Engineer: The target is a DUF3303 domain-containing protein from Syntrophoarchaeum: MRRSETLINYINGGAVKYISRRDEMLFVIEISVAPERRDEIFERVKRWEFPEEVRTLAKVVKIGENAMILIVDVPDVSTLTKLTAPFSDIATFRISPALRWEDIKALMSGYNNPKTS

The starting design is an 83-residue minibinder: MSKWKKLLENNKDELMKMFNEIAKKYGLSKQQKMNFIVTFVAMLKHDFSKKEAKKLLKIAVKSEFLTKEMAEGVFAMYEFVMQ

Co-folded model of the target and the binder:
Amino acid sequence: MRRSETLINYINGGAVKYISRRDEMLFVIEISVAPERRDEIFERVKRWEFPEEVRTLAKVVKIGENAMILIVDVPDVSTLTKLTAPFSDIATFRISPALRWEDIKALMSGYNNPKTS
Amino acid sequence: MSKWKKLLENNKDELMKMFNEIAKKYGLSKQQKMNFIVTFVAMLKHDFSKKEAKKLLKIAVKSEFLTKEMAEGVFAMYEFVMQ
């Protein structure tokens, strides 16, 4: 059966998506803006070019809190500055490293002790 | 098995000892313990340089994901593994 070998080669040839999947570096970013600056940040976002190296897995707005949550995959920690610097004067950023549940689950199943890690 | 998982498994006993000592010393809550572990594993998974690790830890402290003391502990454990 040759389908698995052909798929593996094609997946490697489609490198950007599948290399990102294997090497993804995840962050949860909460962006908060004062109500009086909301119009300004919307106008700035319209003119801002989102960094092409950032893959957005989720983008949601917390209704009633003037806050946005992003889950992003970035190639390095320095890329986070490209997301924050254009808005650092009007927005507050809370950035948390994140792992997929599968990685957490694998860690938990590797231990006989009830402790986390 | 991936490189970071092998590294974690090969150093499991000492890493657990270091983590438990840090958690006891600073009285880490259950949430703080999880935040600590997520940060450490993220650095290990992505093979961070010392420079990258310091950048992440500064961001994590600024975001109140870690305390300064927790960040120092994460860095110490990371240096141990990556020496």
């Amino acid at each position: 059966m040759r389908r698995s070998e052909t798929l593996i080669n094609y997946i490697n040839g489609g490198a950007v998506k599948y290399i990102s999947r294997r090497d993804e570096m995840l962050f949860v970013i909460e962006i908060s803006v004062a109500p009086e600056r909301r119009d300004e940040i919307f106008e700035r976002v319209k003119r801002w070019e989102f960094p092409e190296e950032v893959r957005t897995l989720a983008k949601v707005v917390k209704i009633g809190e003037n806050a946005m949550i992003l889950i992003v995959d970035v190639p390095d920690v320095s890329t986070l500055t490209k997301l924050t610097a254009p808005f650092s004067d009007i927005a507050t950023f809370r950035i948390s490293p994140a792992l997929r549940w599968e990685d957490i689950k694998a860690l938990m199943s590797g231990y006989n002790n009830p402790k986390t890690s | 098995m991936s490189k970071w998982k092998k590294l974690l498994e090969n150093n499991k006993d000492e890493l657990m000892k270091m983590f438990n000592e840090i958690a006891k010393k600073y009285g880490l809550s259950k949430q703080q313990k999880m935040n600590f572990i997520v940060t450490f594993v993220a650095m290990l998974k992505h093979d961070f340089s010392k420079k990258e690790a310091k950048k992440l830890l500064k961001i994590a402290v600024k975001s109140e994901f870690l305390t300064k003391e927790m960040a120092e502990g994460v860095f110490a454990m990371y240096e141990f593994v990556m020496q």

How does it sit on the target?

Analyst: Every structure and binding outcome here comes from computation rather than experiment. The binder's second and third helices cover a largely nonpolar target surface that includes Met25, Phe27, Val77, Ile95, Pro97 and Leu99, while its first helix reaches target Asp103 and Tyr111. Salt bridges join binder Lys45 to target Asp103 and binder Glu64 to target Arg94.

Engineer: Call the best design so far the template. In the binder's loops, Asp47 has no steady target contact, and Phe65 rests on target Ser96 and Pro97. What happens to binding with the substitutions D47E and F65Y?

Analyst: Binding is predicted to improve, and this mutant becomes the template. Glu47 just reaches target Arg2, Tyr65 keeps the old ring's partners, and binder Val41 loses target Leu107. The longer acid or the added hydroxyl might help, but their effects cannot be separated.

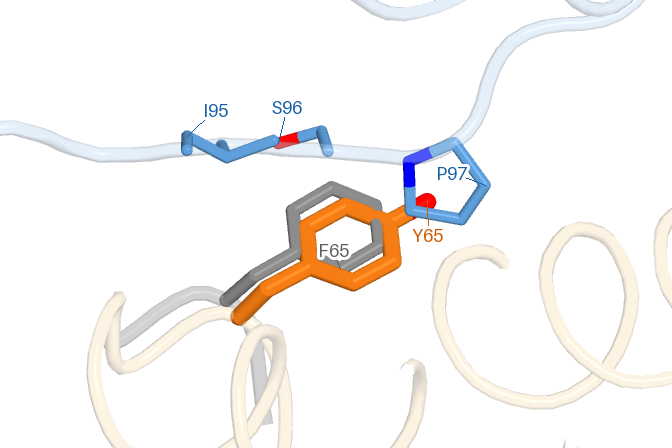
F65Y with target Ile95, Ser96 and Pro97, showing the old side chain in gray, the new one in orange and target residues in blue. Dashes in these pictures mark polar contacts in a single prediction; the text follows the consensus of the predictions, so the two can differ.

Engineer: Binder Lys12, in the first helix, lies against target Tyr111, and Lys45, in the second, pairs with target Asp103. Can you tell me whether K12Q with K45R damages the interface?

Analyst: Yes, predicted binding suffers badly, and the template stays. The mutant cannot be placed reliably on the target. Arginine keeps the charge, so its different shape or the loss of Lys12 may be responsible.

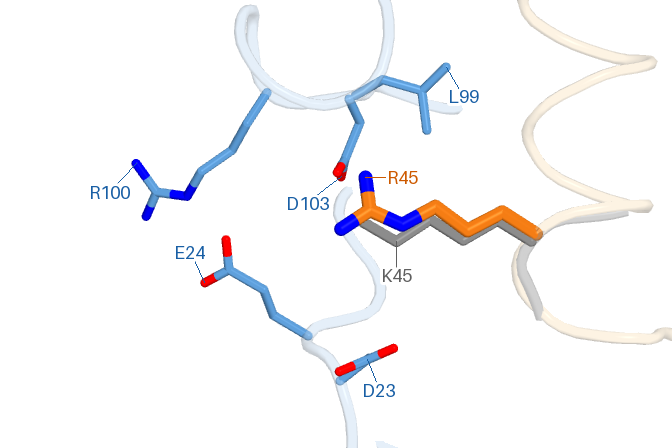
K45R, laid onto the earlier design's pose, with target Asp23, Glu24, Leu99, Arg100 and Asp103.

Engineer: Glu52, in the binder's third helix, only grazes target Met1. Does E52D weaken or strengthen the association?

Analyst: It weakens the predicted association greatly, leaving no dependable bound arrangement. So faint a contact does not explain that, though aspartate's poorer fit in helices might.

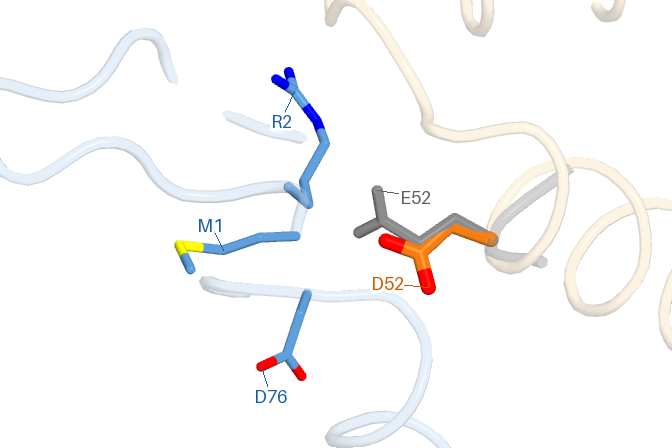
E52D, laid onto the earlier design's pose, with target Met1, Arg2 and Asp76.

Engineer: Binder Glu64 forms its salt bridge with target Arg94 from a loop. What is the net effect of E64Y?

Analyst: A net loss in predicted binding. Tyrosine lies against Arg94, and binder Leu56 gains target Val77, but these contacts apparently cannot replace the charge pair.

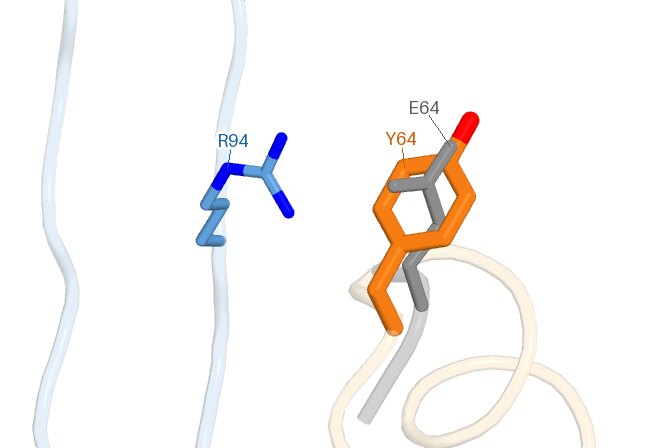
E64Y beside target Arg94.

Engineer: Val41, in the binder's second helix, sits against target Leu99. With V41S, would the binder hold on more firmly?

Analyst: No, it is expected to hold far less firmly, and its placement becomes uncertain. A small, polar serine probably cannot cover the target's leucine as valine does.

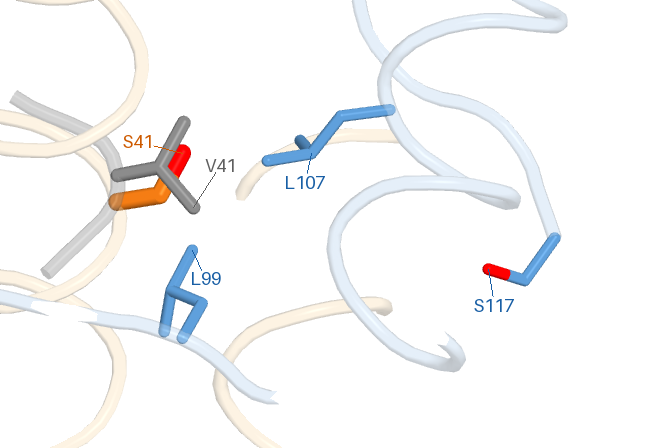
V41S with target Leu99, Leu107 and Ser117.

Engineer: Lys55, in the binder's third helix, touches target Val77 and hydrogen-bonds to target Ser78. What happens with K55L?

Analyst: Predicted binding improves, so K55L joins the template. Leu55 meets both residues without the hydrogen bond. Binder Leu56 also gains target Val77, while binder Met16 loses target Tyr111. The area around Val77 seems to reward nonpolar cover more than a hydrogen bond that water could also supply.

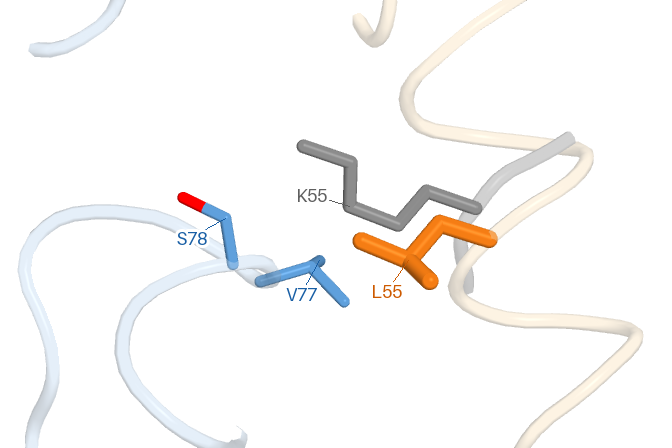
K55L with target Val77 and Ser78.

Engineer: Thr39, in the binder's second helix, rests on target Pro97. Can you tell me whether T39V damages the interface?

Analyst: Yes, computed binding suffers severely, and no trustworthy placement emerges. Valine is about the size of threonine, so the hydroxyl may matter, although no hydrogen bond to the target accounts for it.

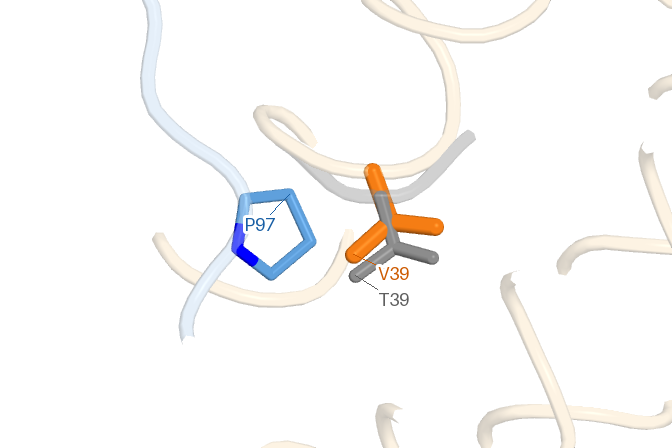
T39V beside target Pro97.

Engineer: In the binder's first helix, Lys5 brushes target Ala106 and Leu8 lies against target Ser117. Does K5E with L8I weaken or strengthen the association?

Analyst: It weakens it sharply in the prediction. Glu5 still brushes Ala106, and Ile8 only skims target Leu107. Binder Val38 and His46 lose target Ala98 and Asp23, respectively. Reversing a charge near the target helix bearing Glu102 and Asp103 could be unfavorable, but this mutant isolates neither substitution.

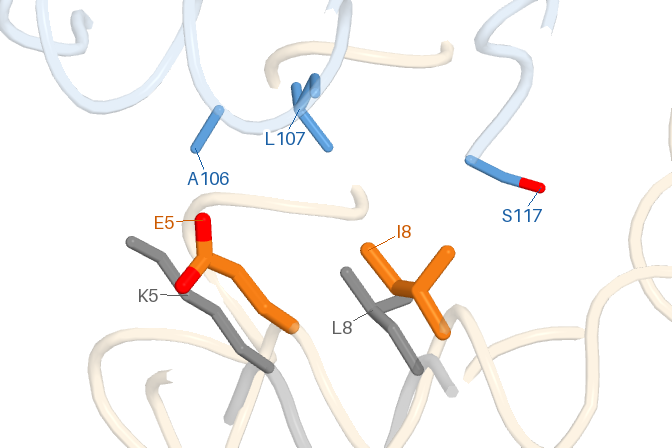
L8I and K5E with target Ala106, Leu107 and Ser117.

Engineer: Ala42, in the binder's second helix, hardly reaches target Pro97. What is the net effect of A42F?

Analyst: A large net gain in predicted binding, and this mutant becomes the template. Phe42 contacts target Met25, Phe27, Pro97, Ala98 and Leu99, probably filling a nonpolar hollow that alanine leaves empty. That seems to outweigh the losses: binder Val38 leaves target Ala98, and binder His46 gives up target Asp23 and its hydrogen bond to the backbone of target Glu24.

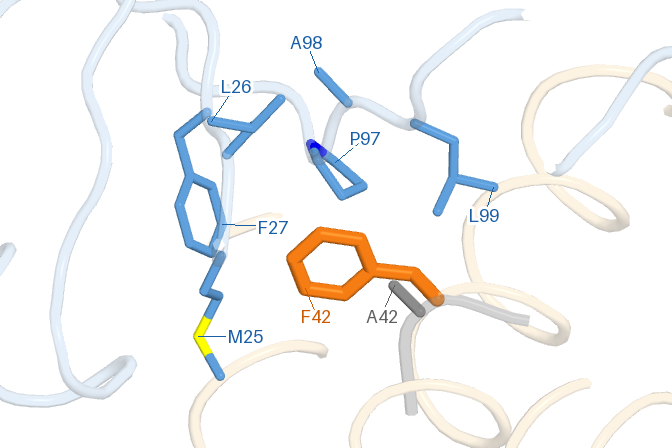
A42F with target Met25, Leu26, Phe27, Pro97, Ala98 and Leu99.

Engineer: Leu56, in the binder's third helix, sits on target Phe27 and Val77, and binder Glu64 still pairs with target Arg94. With L56M and E64M, would the binder hold on more firmly?

Analyst: No, far less firmly, according to the prediction. Met56 keeps Phe27 but trades Val77 for target Pro97, and Met64 scarcely meets Arg94. Binder His46 regains its hydrogen bond to target Glu24. The missing salt bridge is a plausible cause, as with E64Y, though Met56 may contribute.

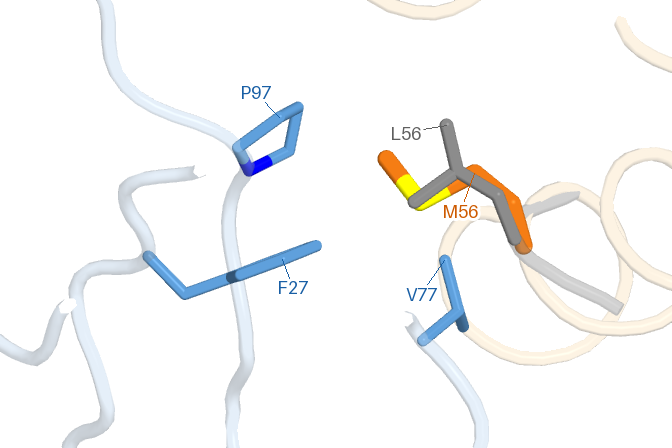
L56M with target Phe27, Val77 and Pro97.

Engineer: What happens when that same binder Glu64, the partner of target Arg94, is shortened by E64D?

Analyst: Predicted binding stays about level, and the template keeps glutamate. Aspartate still forms the salt bridge. Alongside the tyrosine and methionine mutants, this suggests that negative charge matters more here than exact length.

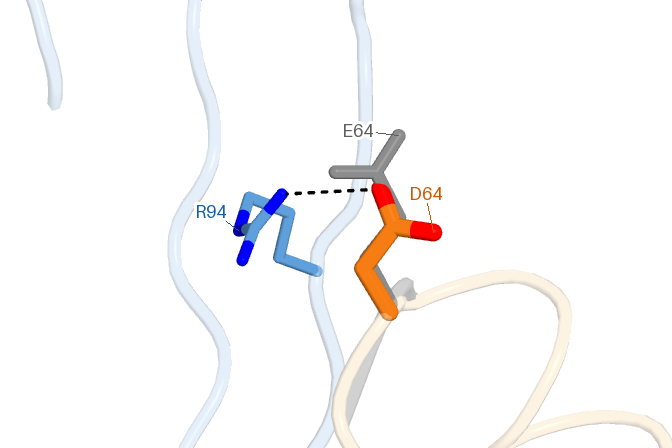
E64D beside target Arg94.

Engineer: Binder Leu56 covers target Phe27 and Val77. Can you tell me whether L56Q damages the interface?

Analyst: Yes, binding is predicted to suffer. Glutamine touches the same residues, so the likely cost is chemical: its amide sheds water to lie against side chains that offer no comparable hydrogen bonds.

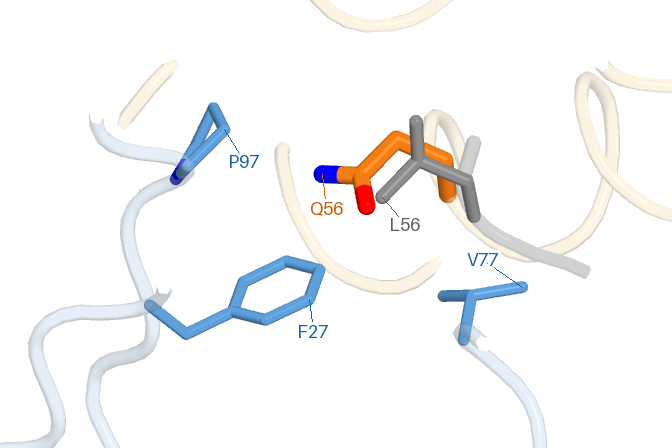
L56Q with target Phe27, Val77 and Pro97.

Engineer: In this template, binder Leu8 lightly touches target Leu107 and Ser117. Does L8I alone weaken or strengthen the association?

Analyst: It does neither appreciably in the prediction, so leucine stays. Ile8 has no steady target contact, suggesting those light touches count for little. This points toward K5E in the earlier pair, although the template has since changed.

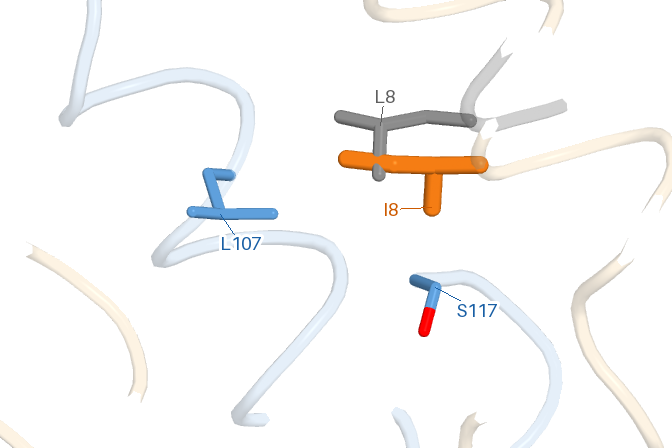
L8I with target Leu107 and Ser117.

Engineer: Ala60, in the binder's third helix, has no consistent target partner. What is the net effect of combining A60T with L8I, at that same lightly engaged leucine?

Analyst: Essentially no net effect on predicted binding, and neither is carried forward. Ile8 grazes target Ser117 and Thr60 grazes target Pro97, presumably too lightly to matter.

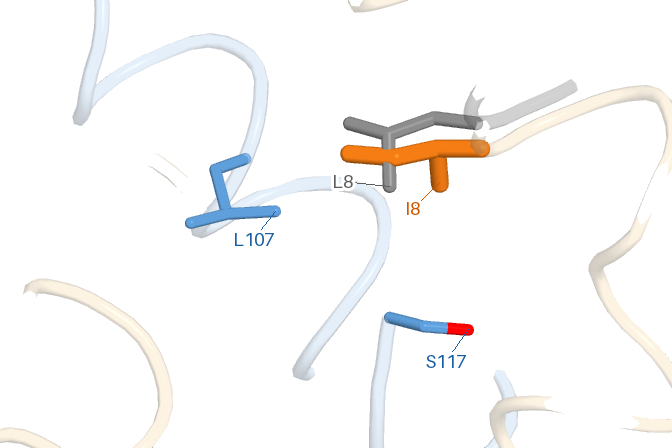
L8I in the paired mutant, with target Leu107 and Ser117.

Engineer: Ser63, in the binder's third helix, touches target Arg94 and Ile95 and hydrogen-bonds to the Ile95 backbone. Binder Tyr65 rests on target Ser96 and Pro97. With S63G and Y65R, would the binder hold on more firmly?

Analyst: No, the modelled hold is far weaker. Gly63 loses the hydrogen bond and only skims its neighbors, while Arg65 keeps Ser96 but brings positive charge close to Arg94. The binder shifts, its Leu56 gaining target Pro97 and its Trp4 losing target Asp103. Repulsion, the missing hydrogen bond and glycine's flexibility could each contribute.

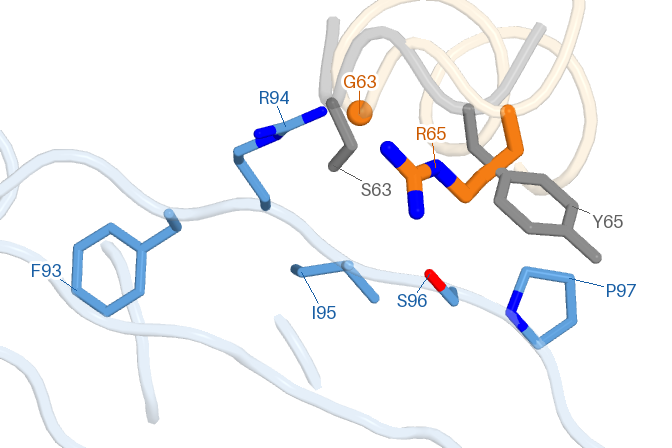
Y65R and S63G with target Phe93, Arg94, Ile95, Ser96 and Pro97.

Engineer: Binder Phe42 spans target Met25, Phe27 and Pro97 through Leu99, and binder Leu56 meets target Phe27 and Val77. What happens when they swap side chains, as F42L and L56F?

Analyst: Predicted binding deteriorates greatly. Leu42 no longer reaches Ala98 or Leu99, while Phe56 adds target Leu80 and Pro97. The binder shifts, losing its Val41 contact with target Leu99, along with the Trp4 contact and Lys45 salt bridge to target Asp103. A ring at 56 apparently cannot stand in for one at 42, and it may push the helices out of place.

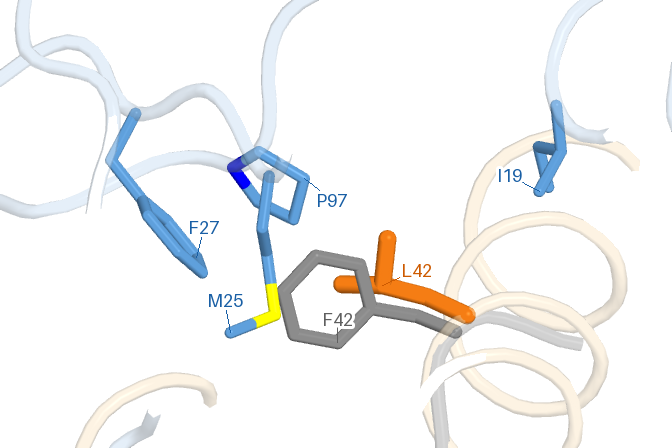
F42L, with the old binder laid onto the new pose, among target Ile19, Met25, Phe27 and Pro97.

Engineer: Binder Tyr65 lies on target Ser96 and Pro97. Can you tell me whether Y65W damages the interface?

Analyst: Yes, predicted binding suffers heavily, and the mutant has no reliable position on the target. Phenylalanine and tyrosine both fit here, so tryptophan's double ring may be too bulky.

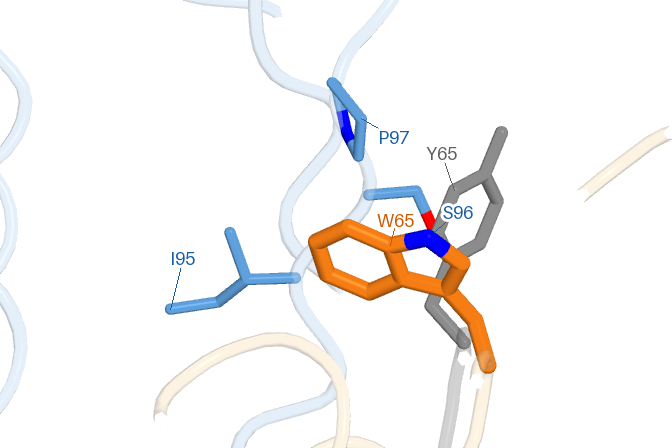
Y65W with target Ile95, Ser96 and Pro97.

Engineer: Which design comes out best overall?

Analyst: The template carrying A42F, D47E, K55L and F65Y. It is predicted to bind far better than the starting design, with a confidently modelled interface. Its sequence is: MSKWKKLLENNKDELMKMFNEIAKKYGLSKQQKMNFIVTFVFMLKHEFSKKEAKLLLKIAVKSEYLTKEMAEGVFAMYEFVMQ

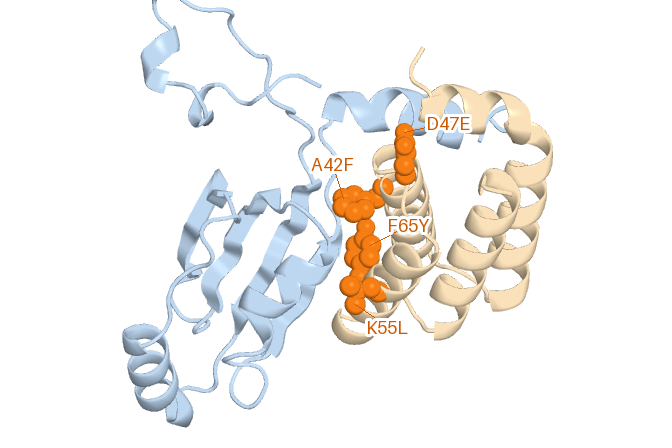
The whole final complex, with the target in pale blue, the binder in pale orange and the side chains that differ from the start as orange spheres.

Engineer: What does this target want from a binder?

Analyst: The predictions favor a well-filled nonpolar center. Binder Phe42 provides the clearest gain, reaching target Met25, Phe27 and Pro97 through Leu99. Around it, they favor hydrophobic side chains at binder Val41, against target Leu99 and Leu107 in the final model, and at binder Leu55 and Leu56, over target Val77. Binder Trp4, Met34, His46, Phe48 and Ile59 also make contact, but no mutant probes them.

At the edges, the predictions favor an acid at binder position 64 for target Arg94, and a single aromatic ring at 65 for target Ser96 and Pro97. The best design also retains Lys45 for target Asp103 and Ser63 for the backbone of target Ile95, though each changes only alongside another substitution.

They disfavor polar replacements at binder positions 41 and 56, losing the charge at 64, and tryptophan or possibly arginine at 65. They also favor keeping binder Thr39 and Glu52, where even conservative substitutions bring large predicted losses that the contacts do not explain.